The target is a DNA-binding transcriptional regulator of the FrmR family from Eubacteriales, possibly just one domain of it.

Target sequence: MGGLYMNEVHKHNHENTKAVINRLSRAIGHLESVKKMVEDGRDCSEVLIQIAAVKSAVNNIGKIILQDHINNCVVNAVETGDKKVIEDLNKAIEQFIK

Starting binder, a 90-residue minibinder: HNLTAKEIRELIPLLELAHYKLVNHFYKFAARIKKYEKEAAEAEDPSAEERLVKENKDDREFAARLIPLIEKELAVLRKKLKVQEAIEAQ

Backbone model:
Amino acid sequence: MGGLYMNEVHKHNHENTKAVINRLSRAIGHLESVKKMVEDGRDCSEVLIQIAAVKSAVNNIGKIILQDHINNCVVNAVETGDKKVIEDLNKAIEQFIK
Amino acid sequence: HNLTAKEIRELIPLLELAHYKLVNHFYKFAARIKKYEKEAAEAEDPSAEERLVKENKDDREFAARLIPLIEKELAVLRKKLKVQEAIEAQ
Repeated sequence: MGGLYMNEVHKHNHENTKAVINRLSRAIGHLESVKKMVEDGRDCSEVLIQIAAVKSAVNNIGKIILQDHINNCVVNAVETGDKKVIEDLNKAIEQFIK
Repeated sequence: HNLTAKEIRELIPLLELAHYKLVNHFYKFAARIKKYEKEAAEAEDPSAEERLVKENKDDREFAARLIPLIEKELAVLRKKLKVQEAIEAQ
């Protein structure tokens, strides 16, 4: 792969990776806040509301990764004949689309 | 490109399975939305049902975004298969 081609692919993947990392960082910070709520003895229903929000955020991150995986990996698997990639896609669909 | 017709024939059913799963999930989410909308209309406090409606609408939209990506690649493979079968018949 030449430097110019690698720069285009690297830049695109970097932006998607950066967006996912930023969302993960927010979810980690939110979950750390929830941990502190539990340590401080905050009301159980209040804590559960925040747990549900973190769970939803993490699930949405998984969907972004899966969509990006499909955009990049299905095209490559079709070009190379890599059945394993498509088999793994079918498993990921079952995990994140219920 | 360099795929044999046999390799293409092996890929197509795997993508068709992914398509089938996504379409089934799309309609499952659509059915859940109707169910939860009815329950929300009947509830004194519909907040839980409205949350489930939103979640299933988001999931239906997600499946709907993936379906055309798979369909595009199936079309590419089916076209490649025709070409490769003609080449290998020589």

The site is the target's largely helical C-terminal stretch, from Lys63 to Lys98, which faces the binder's first two helices. All structures and effects here come from prediction, and no binding was measured. Each trial alters the template, the best design so far. Changed residues belong to the binder, and the residues they touch belong to the target.

## Trial 1

What does Leu14→Lys/Phe62→Leu/Leu66→Ile do? Leu14 lies against the target's Lys83, Ile86 and Glu87, Phe62 against its Lys63, Leu66 and Ile97, and binder Leu66 against its Gln67 and Ile70.

Predicted binding is essentially unchanged, and the template stays. Lys14 adds a salt bridge to Glu87, Leu62 trades target Leu66 for Gln67, and Ile66 loses Gln67. Gains and losses may cancel.

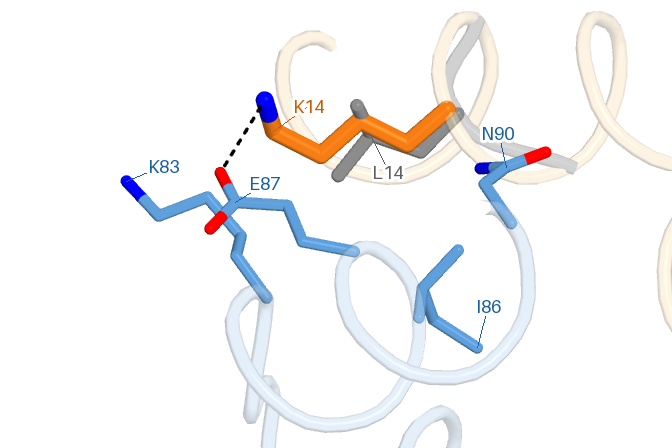
Leu14→Lys near the target's Lys83, Ile86 and Glu87, with the old side chain gray, the new one orange and target residues blue. Throughout, dashed lines are the polar contacts of just the one model drawn; the text goes by what most predictions agree on, which may be fewer bonds.

## Trial 2

How does Phe29→Leu/Leu77→Lys fare, given that Phe29 rests on Ile97 and Lys98, and Leu77 on Val78?

Predicted affinity is lower, and the binder cannot be placed reliably. A lost ring or a charge beside a nonpolar valine could be responsible.

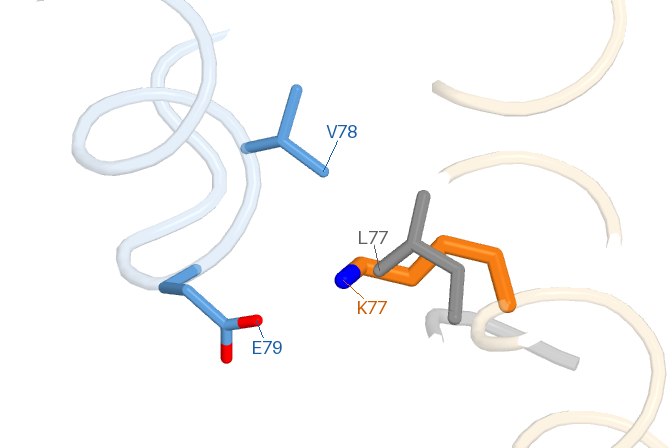
Leu77→Lys near the target's Val78 and Glu79.

## Trial 3

What about Leu11→Phe/Leu14→Ala/Lys21→Gln, all in the first helix? Leu11 touches Gly81 and Lys83, Leu14 covers Lys83, Ile86 and Glu87, and Lys21 pairs with Glu94.

Predicted binding is much weaker, with no dependable arrangement of the chains. Alanine offers little packing surface and glutamine cannot form a salt bridge, so the losses may compound.

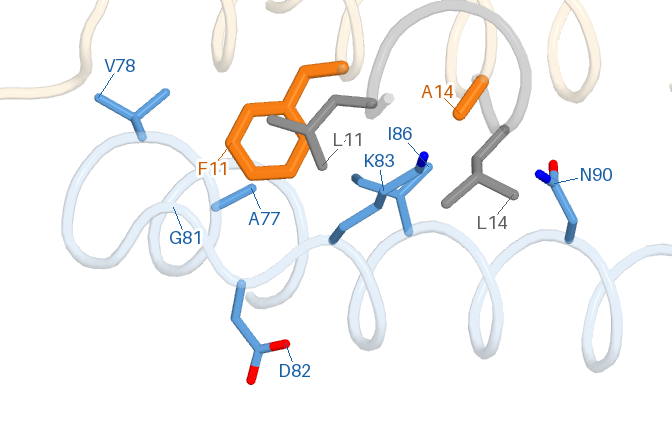
Leu11→Phe/Leu14→Ala near the target's Gly81, Lys83 and Ile86.

## Trial 4

What follows from Ala18→Arg/Lys28→Arg? Ala18 has a backbone hydrogen bond with Asn90, while Lys28 only grazes Lys98.

The pair is predicted to impair binding. Arg18 reaches Asn90, Ile93 and Glu94, and Arg28 bonds to the Lys98 backbone, but binder residues 14, 17 and 21 lose contacts with Asn90. The bulky Arg18 may displace its neighbors.

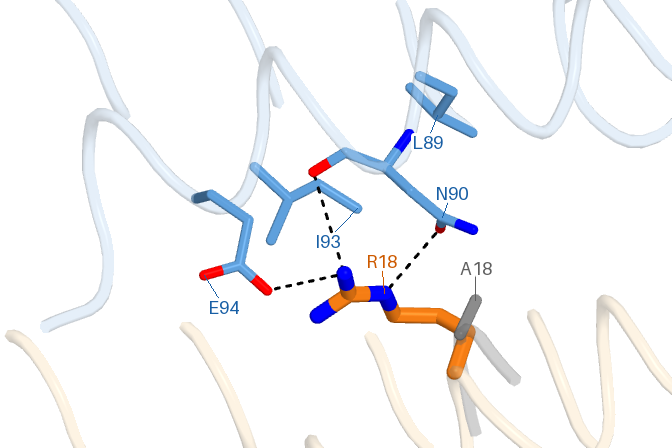
Ala18→Arg near the target's Asn90, Ile93 and Glu94.

## Trial 5

How does the binder take Leu11→Phe/Phe62→Leu/Glu73→Arg? Leu11 meets Gly81 and Lys83, Phe62 meets the target's Lys63, Leu66 and Ile97, and Glu73 meets Val74 and Val75.

Predicted binding is reduced, and the docking becomes uncertain. Leu62 was tolerated in trial 1, which casts suspicion on the larger residues at 11 and 73.

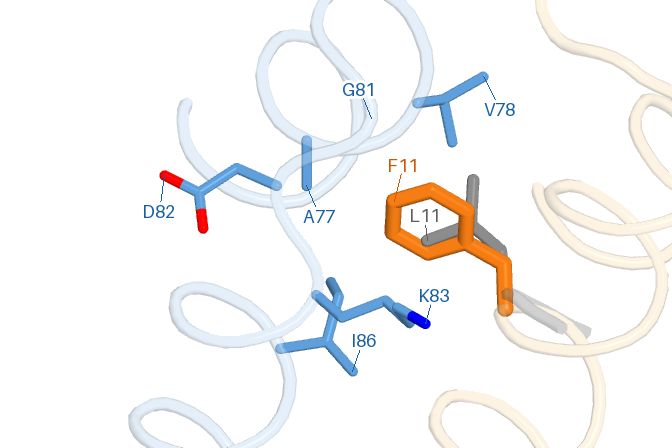
Leu11→Phe near the target's Gly81, Lys83 and Ile86.

## Trial 6

Leu3 sits on Thr80 and Gly81, and Phe29 on Ile97 and Lys98. What does Leu3→Arg/Phe29→Gln bring?

Predicted affinity is lower. Arg3 hydrogen-bonds to the backbone of Glu79 and Thr80, but Gln29 finds no lasting partner. The binder's Arg32 and Phe62 also lose their hold on Lys98 and Ile97, respectively, suggesting that the ring at 29 steadies the target's tail.

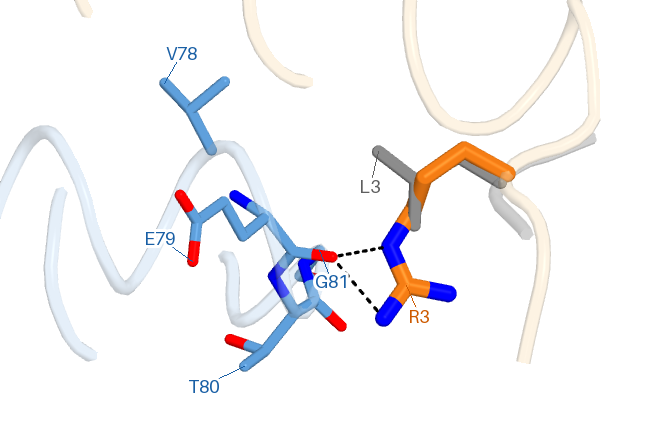
Leu3→Arg near the target's Glu79, Thr80 and Gly81.

## Trial 7

What happens with Glu44→Gly/Arg65→Glu, where Glu44 lies in a loop without stable target contact and Arg65 just brushes Gln67?

Predicted binding is stronger, and this design becomes the template. Glu65 hydrogen-bonds to Gln67, while Gly44 remains out of contact. Binder Leu11 shifts onto Ile86 and Leu3 onto Val78, and binder Glu10 loses its salt bridge to Lys83. The new hydrogen bond is a plausible cause, though a more flexible loop could contribute.

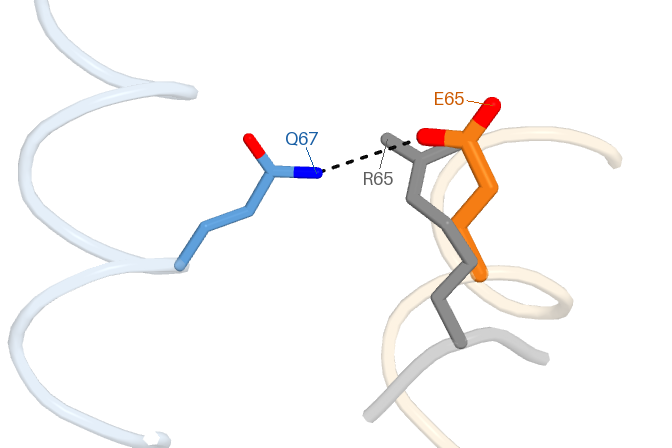
Arg65→Glu beside the target's Gln67.

## Trial 8

What is the effect of Phe29→Tyr/Leu69→Lys? Phe29 contacts Ile97 and Lys98, and Leu69 skims the target's Gln67, Ile70 and Asn71.

Predicted binding is weaker. Tyr29 bonds to the Lys98 backbone but leaves Ile97, Lys69 bonds to Asn71, and binder Leu11 slips off Ile86. The added hydrogen bonds apparently do not repay the lost nonpolar packing.

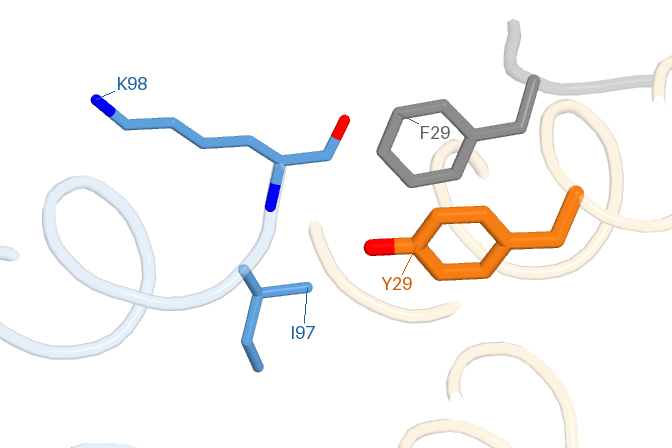
Phe29→Tyr beside the target's Ile97 and Lys98.

## Trial 9

And Phe62→Asp/Glu73→Thr? Phe62 now nestles among the target's Lys63, Leu66, Gln67, Phe96 and Ile97, while Glu73 touches Cys73 and Val74.

Predicted affinity is far lower, and no trustworthy complex emerges. Burying a carboxylate in a mostly hydrophobic pocket is probably costly, though Thr73 may share the blame.

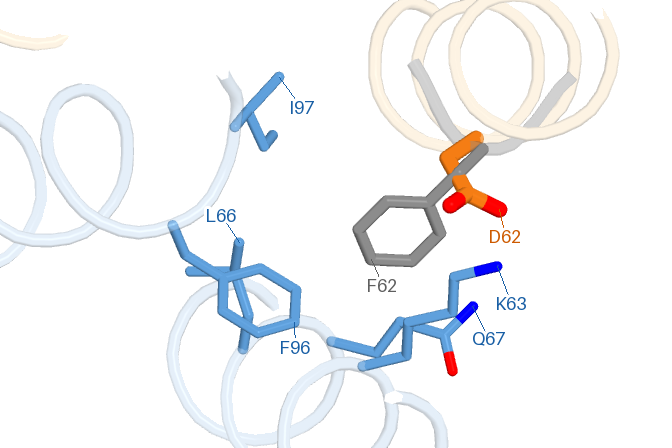
Phe62→Asp, laid onto the template's pose, near the target's Leu66, Phe96 and Ile97.

## Trial 10

Where does Leu3→Ile/Leu22→Val/Glu73→Gln lead? Leu3 touches Val78, Leu22 touches Ile93, and Glu73 lies against Cys73 and Val74.

Predicted binding is greatly improved, and all three changes enter the template. Ile3 and Val22 keep the same partners. Gln73 extends its packing to target Ile70 and Asn71 and hydrogen-bonds to the backbone of Asn71 and Val74. It is the likeliest contributor, since an amide can donate hydrogen bonds as well as accept them, and carries no charge to bury.

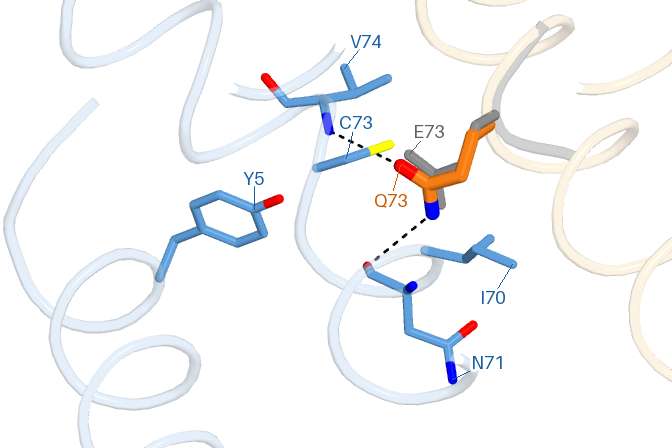
Glu73→Gln among the target's Ile70, Asn71, Cys73 and Val74.

## Trial 11

Asp58 hardly reaches Lys63, and Leu77 now rests on Val74. How does Asp58→Asn/Leu77→Phe compare?

Predicted binding is much weaker. Asn58 stays marginal, and Phe77 adds Ile86 while binder Leu11 loses Ala77. The ring may crowd this region, but the contacts do not explain so large a drop.

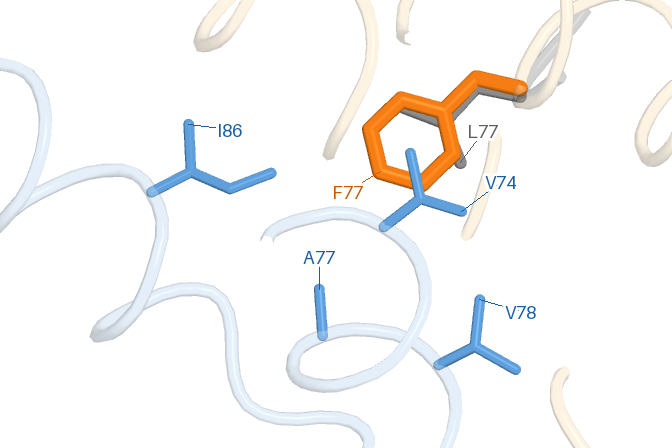
Leu77→Phe near the target's Val74, Ala77 and Ile86.

## Trial 12

What comes of Leu11→Val/Glu65→Asp/Ile70→Ala? Leu11 spans Ala77, Lys83 and Ile86, Glu65 bonds to Gln67, and binder Ile70 meets target Ile70.

The changes are predicted to impair binding severely. Val11 keeps only Lys83, Asp65 loses the hydrogen bond, and Ala70 scarcely reaches its partner. Each side chain seems too short for its gap.

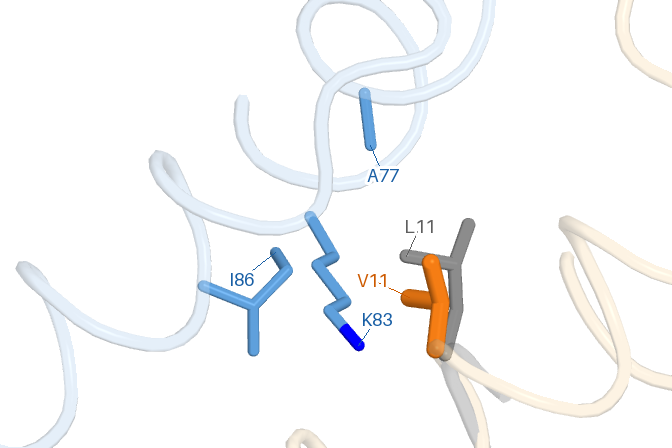
Leu11→Val near the target's Ala77, Lys83 and Ile86.

## Trial 13

What does His25→Phe/Leu69→Pro do, when His25 leans on Ile97 and Leu69 on Gln67 and Asn71?

Predicted affinity is lower. Phe25 spreads over Ile93, Glu94, Ile97 and Lys98, while Pro69 moves to target Ile70, and binder Arg32 loses its bond to Lys98. Proline lacks the backbone NH a helix needs, so it may mask any benefit from Phe25.

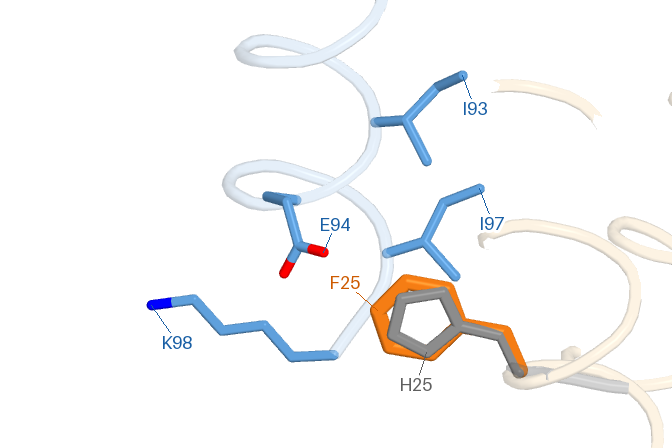
His25→Phe near the target's Ile93, Glu94, Ile97 and Lys98.

## Trial 14

How does Leu15→Thr/Leu69→Tyr turn out? Leu15 contacts Ile86, and Leu69 contacts Gln67 and Asn71.

Predicted binding is sharply reduced. Tyr69 keeps the same partners, but Thr15 almost loses Ile86, and packing thins elsewhere. A small polar residue is probably a poor cover for that isoleucine.

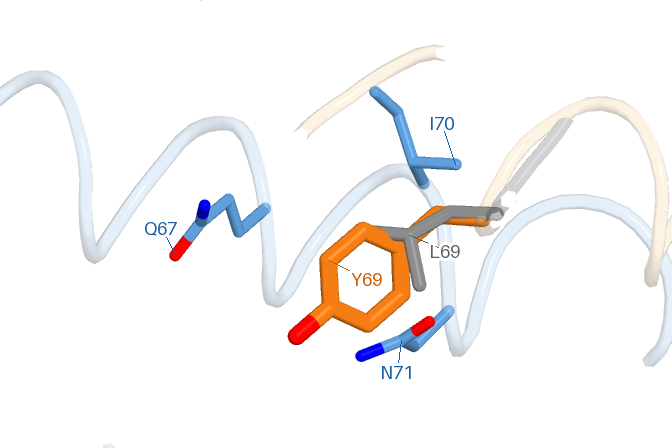
Leu69→Tyr near the target's Gln67, Ile70 and Asn71.

## Trial 15

Leu14 lies across Lys83, Ile86 and Glu87, and Lys21 forms a salt bridge with Glu94. What about Leu14→Glu/Lys21→Arg?

Predicted affinity is about the same, so the template stands. Glu14 retains Ile86 but brings a like charge near Glu87. Arg21 gives up the salt bridge and bonds to Asn90, while binder His25 bonds to Glu94. With trial 1, this suggests position 14 accepts long side chains of either charge.

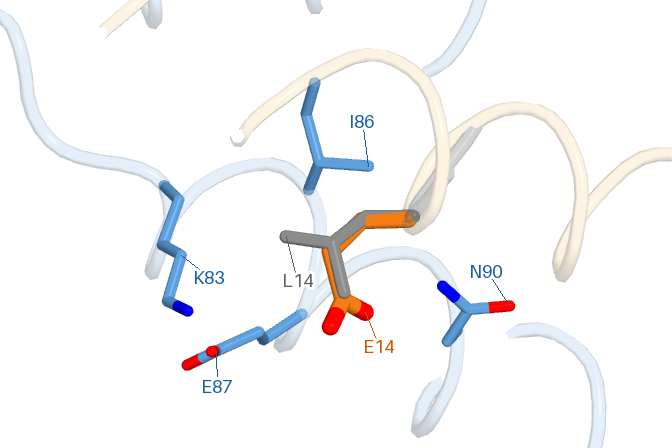
Leu14→Glu near the target's Lys83, Ile86 and Glu87.

## Trial 16

What results from Leu17→Ala/Ala18→Leu/Gln73→Leu? Leu17 and Ala18 both meet Asn90, and Gln73 bonds to the backbone of Asn71 and Val74.

Predicted binding is far weaker, leaving the binder's position unresolved. Leucine cannot make the amide's hydrogen bonds, and extra bulk at 18 may again disturb the fit around Asn90.

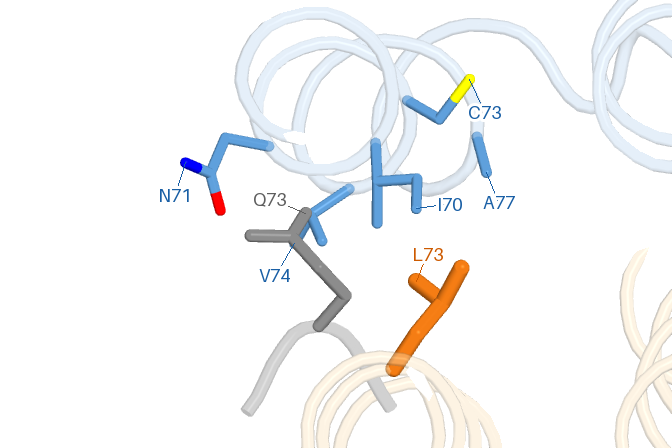
Gln73→Leu near the target's Asn71, Cys73 and Val74.

## Trial 17

What does Lys21→Met/Phe62→Leu mean for the interface? Lys21 pairs with Glu94, and Phe62 fills the pocket bordered by the target's Leu66, Phe96 and Ile97.

Predicted affinity falls steeply, and the model settles on no credible binding mode. Because an earlier template tolerated Leu62, removing the polar, charged tip at 21 is the stronger suspect.

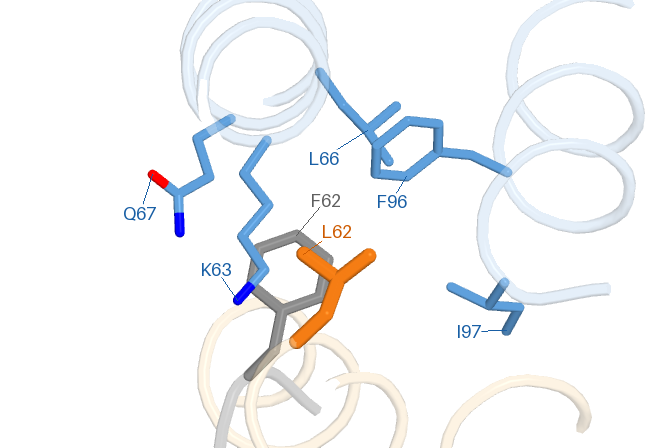
Phe62→Leu near the target's Leu66, Phe96 and Ile97.

## Trial 18

How does Ile3→Pro/Gln73→Leu fare, with Ile3 touching Val78 and Gln73 bonded to the backbone of Asn71 and Val74?

Predicted binding is greatly reduced. Pro3 moves to Glu79, Thr80 and Gly81, and Leu73 keeps only packing with Val74. The binder's Leu66 and Ile70 also lose contacts, consistent with Gln73 holding the second helix in place.

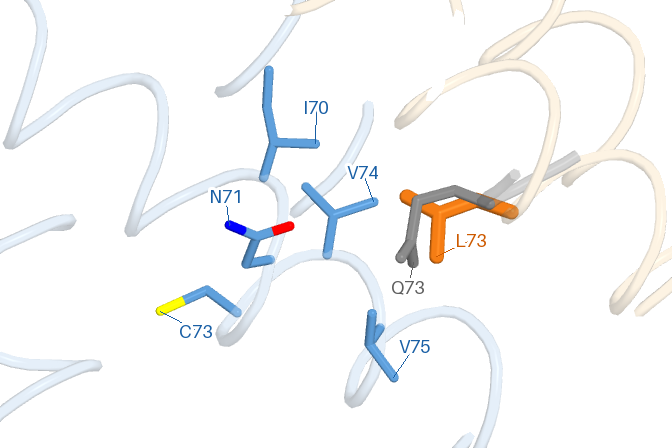
Gln73→Leu near the target's Ile70, Asn71 and Val74.

## Trial 19

What happens with Leu15→Arg/Lys21→Thr/Leu66→Met? Leu15 covers Ile86, Lys21 pairs with Glu94, and binder Leu66 lies against the target's Leu66, Gln67 and Ile70.

Predicted affinity is much lower, and the placement is again doubtful. A charge against Ile86 and a short, neutral residue opposite Glu94 could both hurt, while the effect of Met66 cannot be separated.

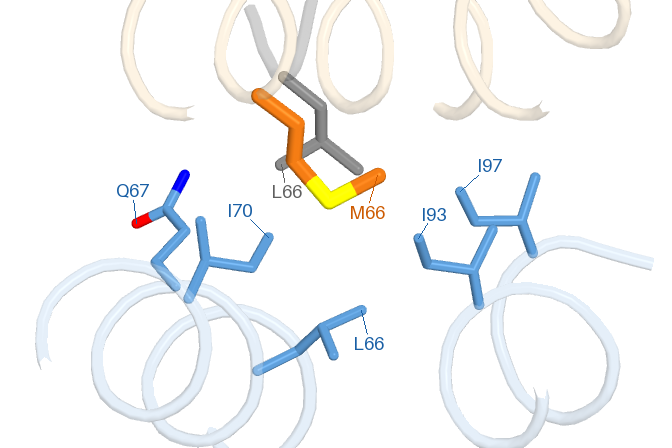
Leu66→Met near the target's Leu66, Gln67 and Ile70.

## What this target wants

The best design comes from trial 10 and carries Leu3→Ile/Leu22→Val/Glu44→Gly/Arg65→Glu/Glu73→Gln. Its interface is modelled with confidence, and its predicted binding is far stronger than that of the starting binder.

Final sequence: HNITAKEIRELIPLLELAHYKVVNHFYKFAARIKKYEKEAAEAGDPSAEERLVKENKDDREFAAELIPLIEKQLAVLRKKLKVQEAIEAQ

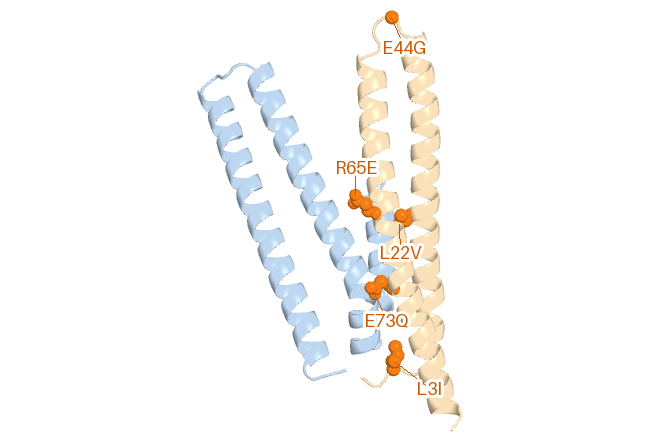
The final complex, with the target pale blue, the binder pale orange and side chains that differ from the start as orange spheres.

Every trial combined changes, so preferences at single positions remain inferences. The predictions favor a hydrophobic face on both binder helices: leucines at 11 and 15 over the target's Ile86, a compact nonpolar residue at 22 against Ile93, and phenylalanines at 29 and 62 around Ile97. Aliphatic side chains at binder positions 66, 70 and 77 cover the target's Leu66, Ile70 and Val74.

They also favor well-placed polar groups: glutamine at 73 for the backbone of the target's Asn71 and Val74, glutamate at 65 for Gln67, and lysine or arginine at 21 near Glu94. Binder position 14 appears tolerant if its side chain stays long.

The patterns to avoid, by these predictions, are bulk at binder position 18, shortened or charged residues over the target's hydrophobic patches, proline within a helix, and new hydrogen bonds gained at the expense of existing packing.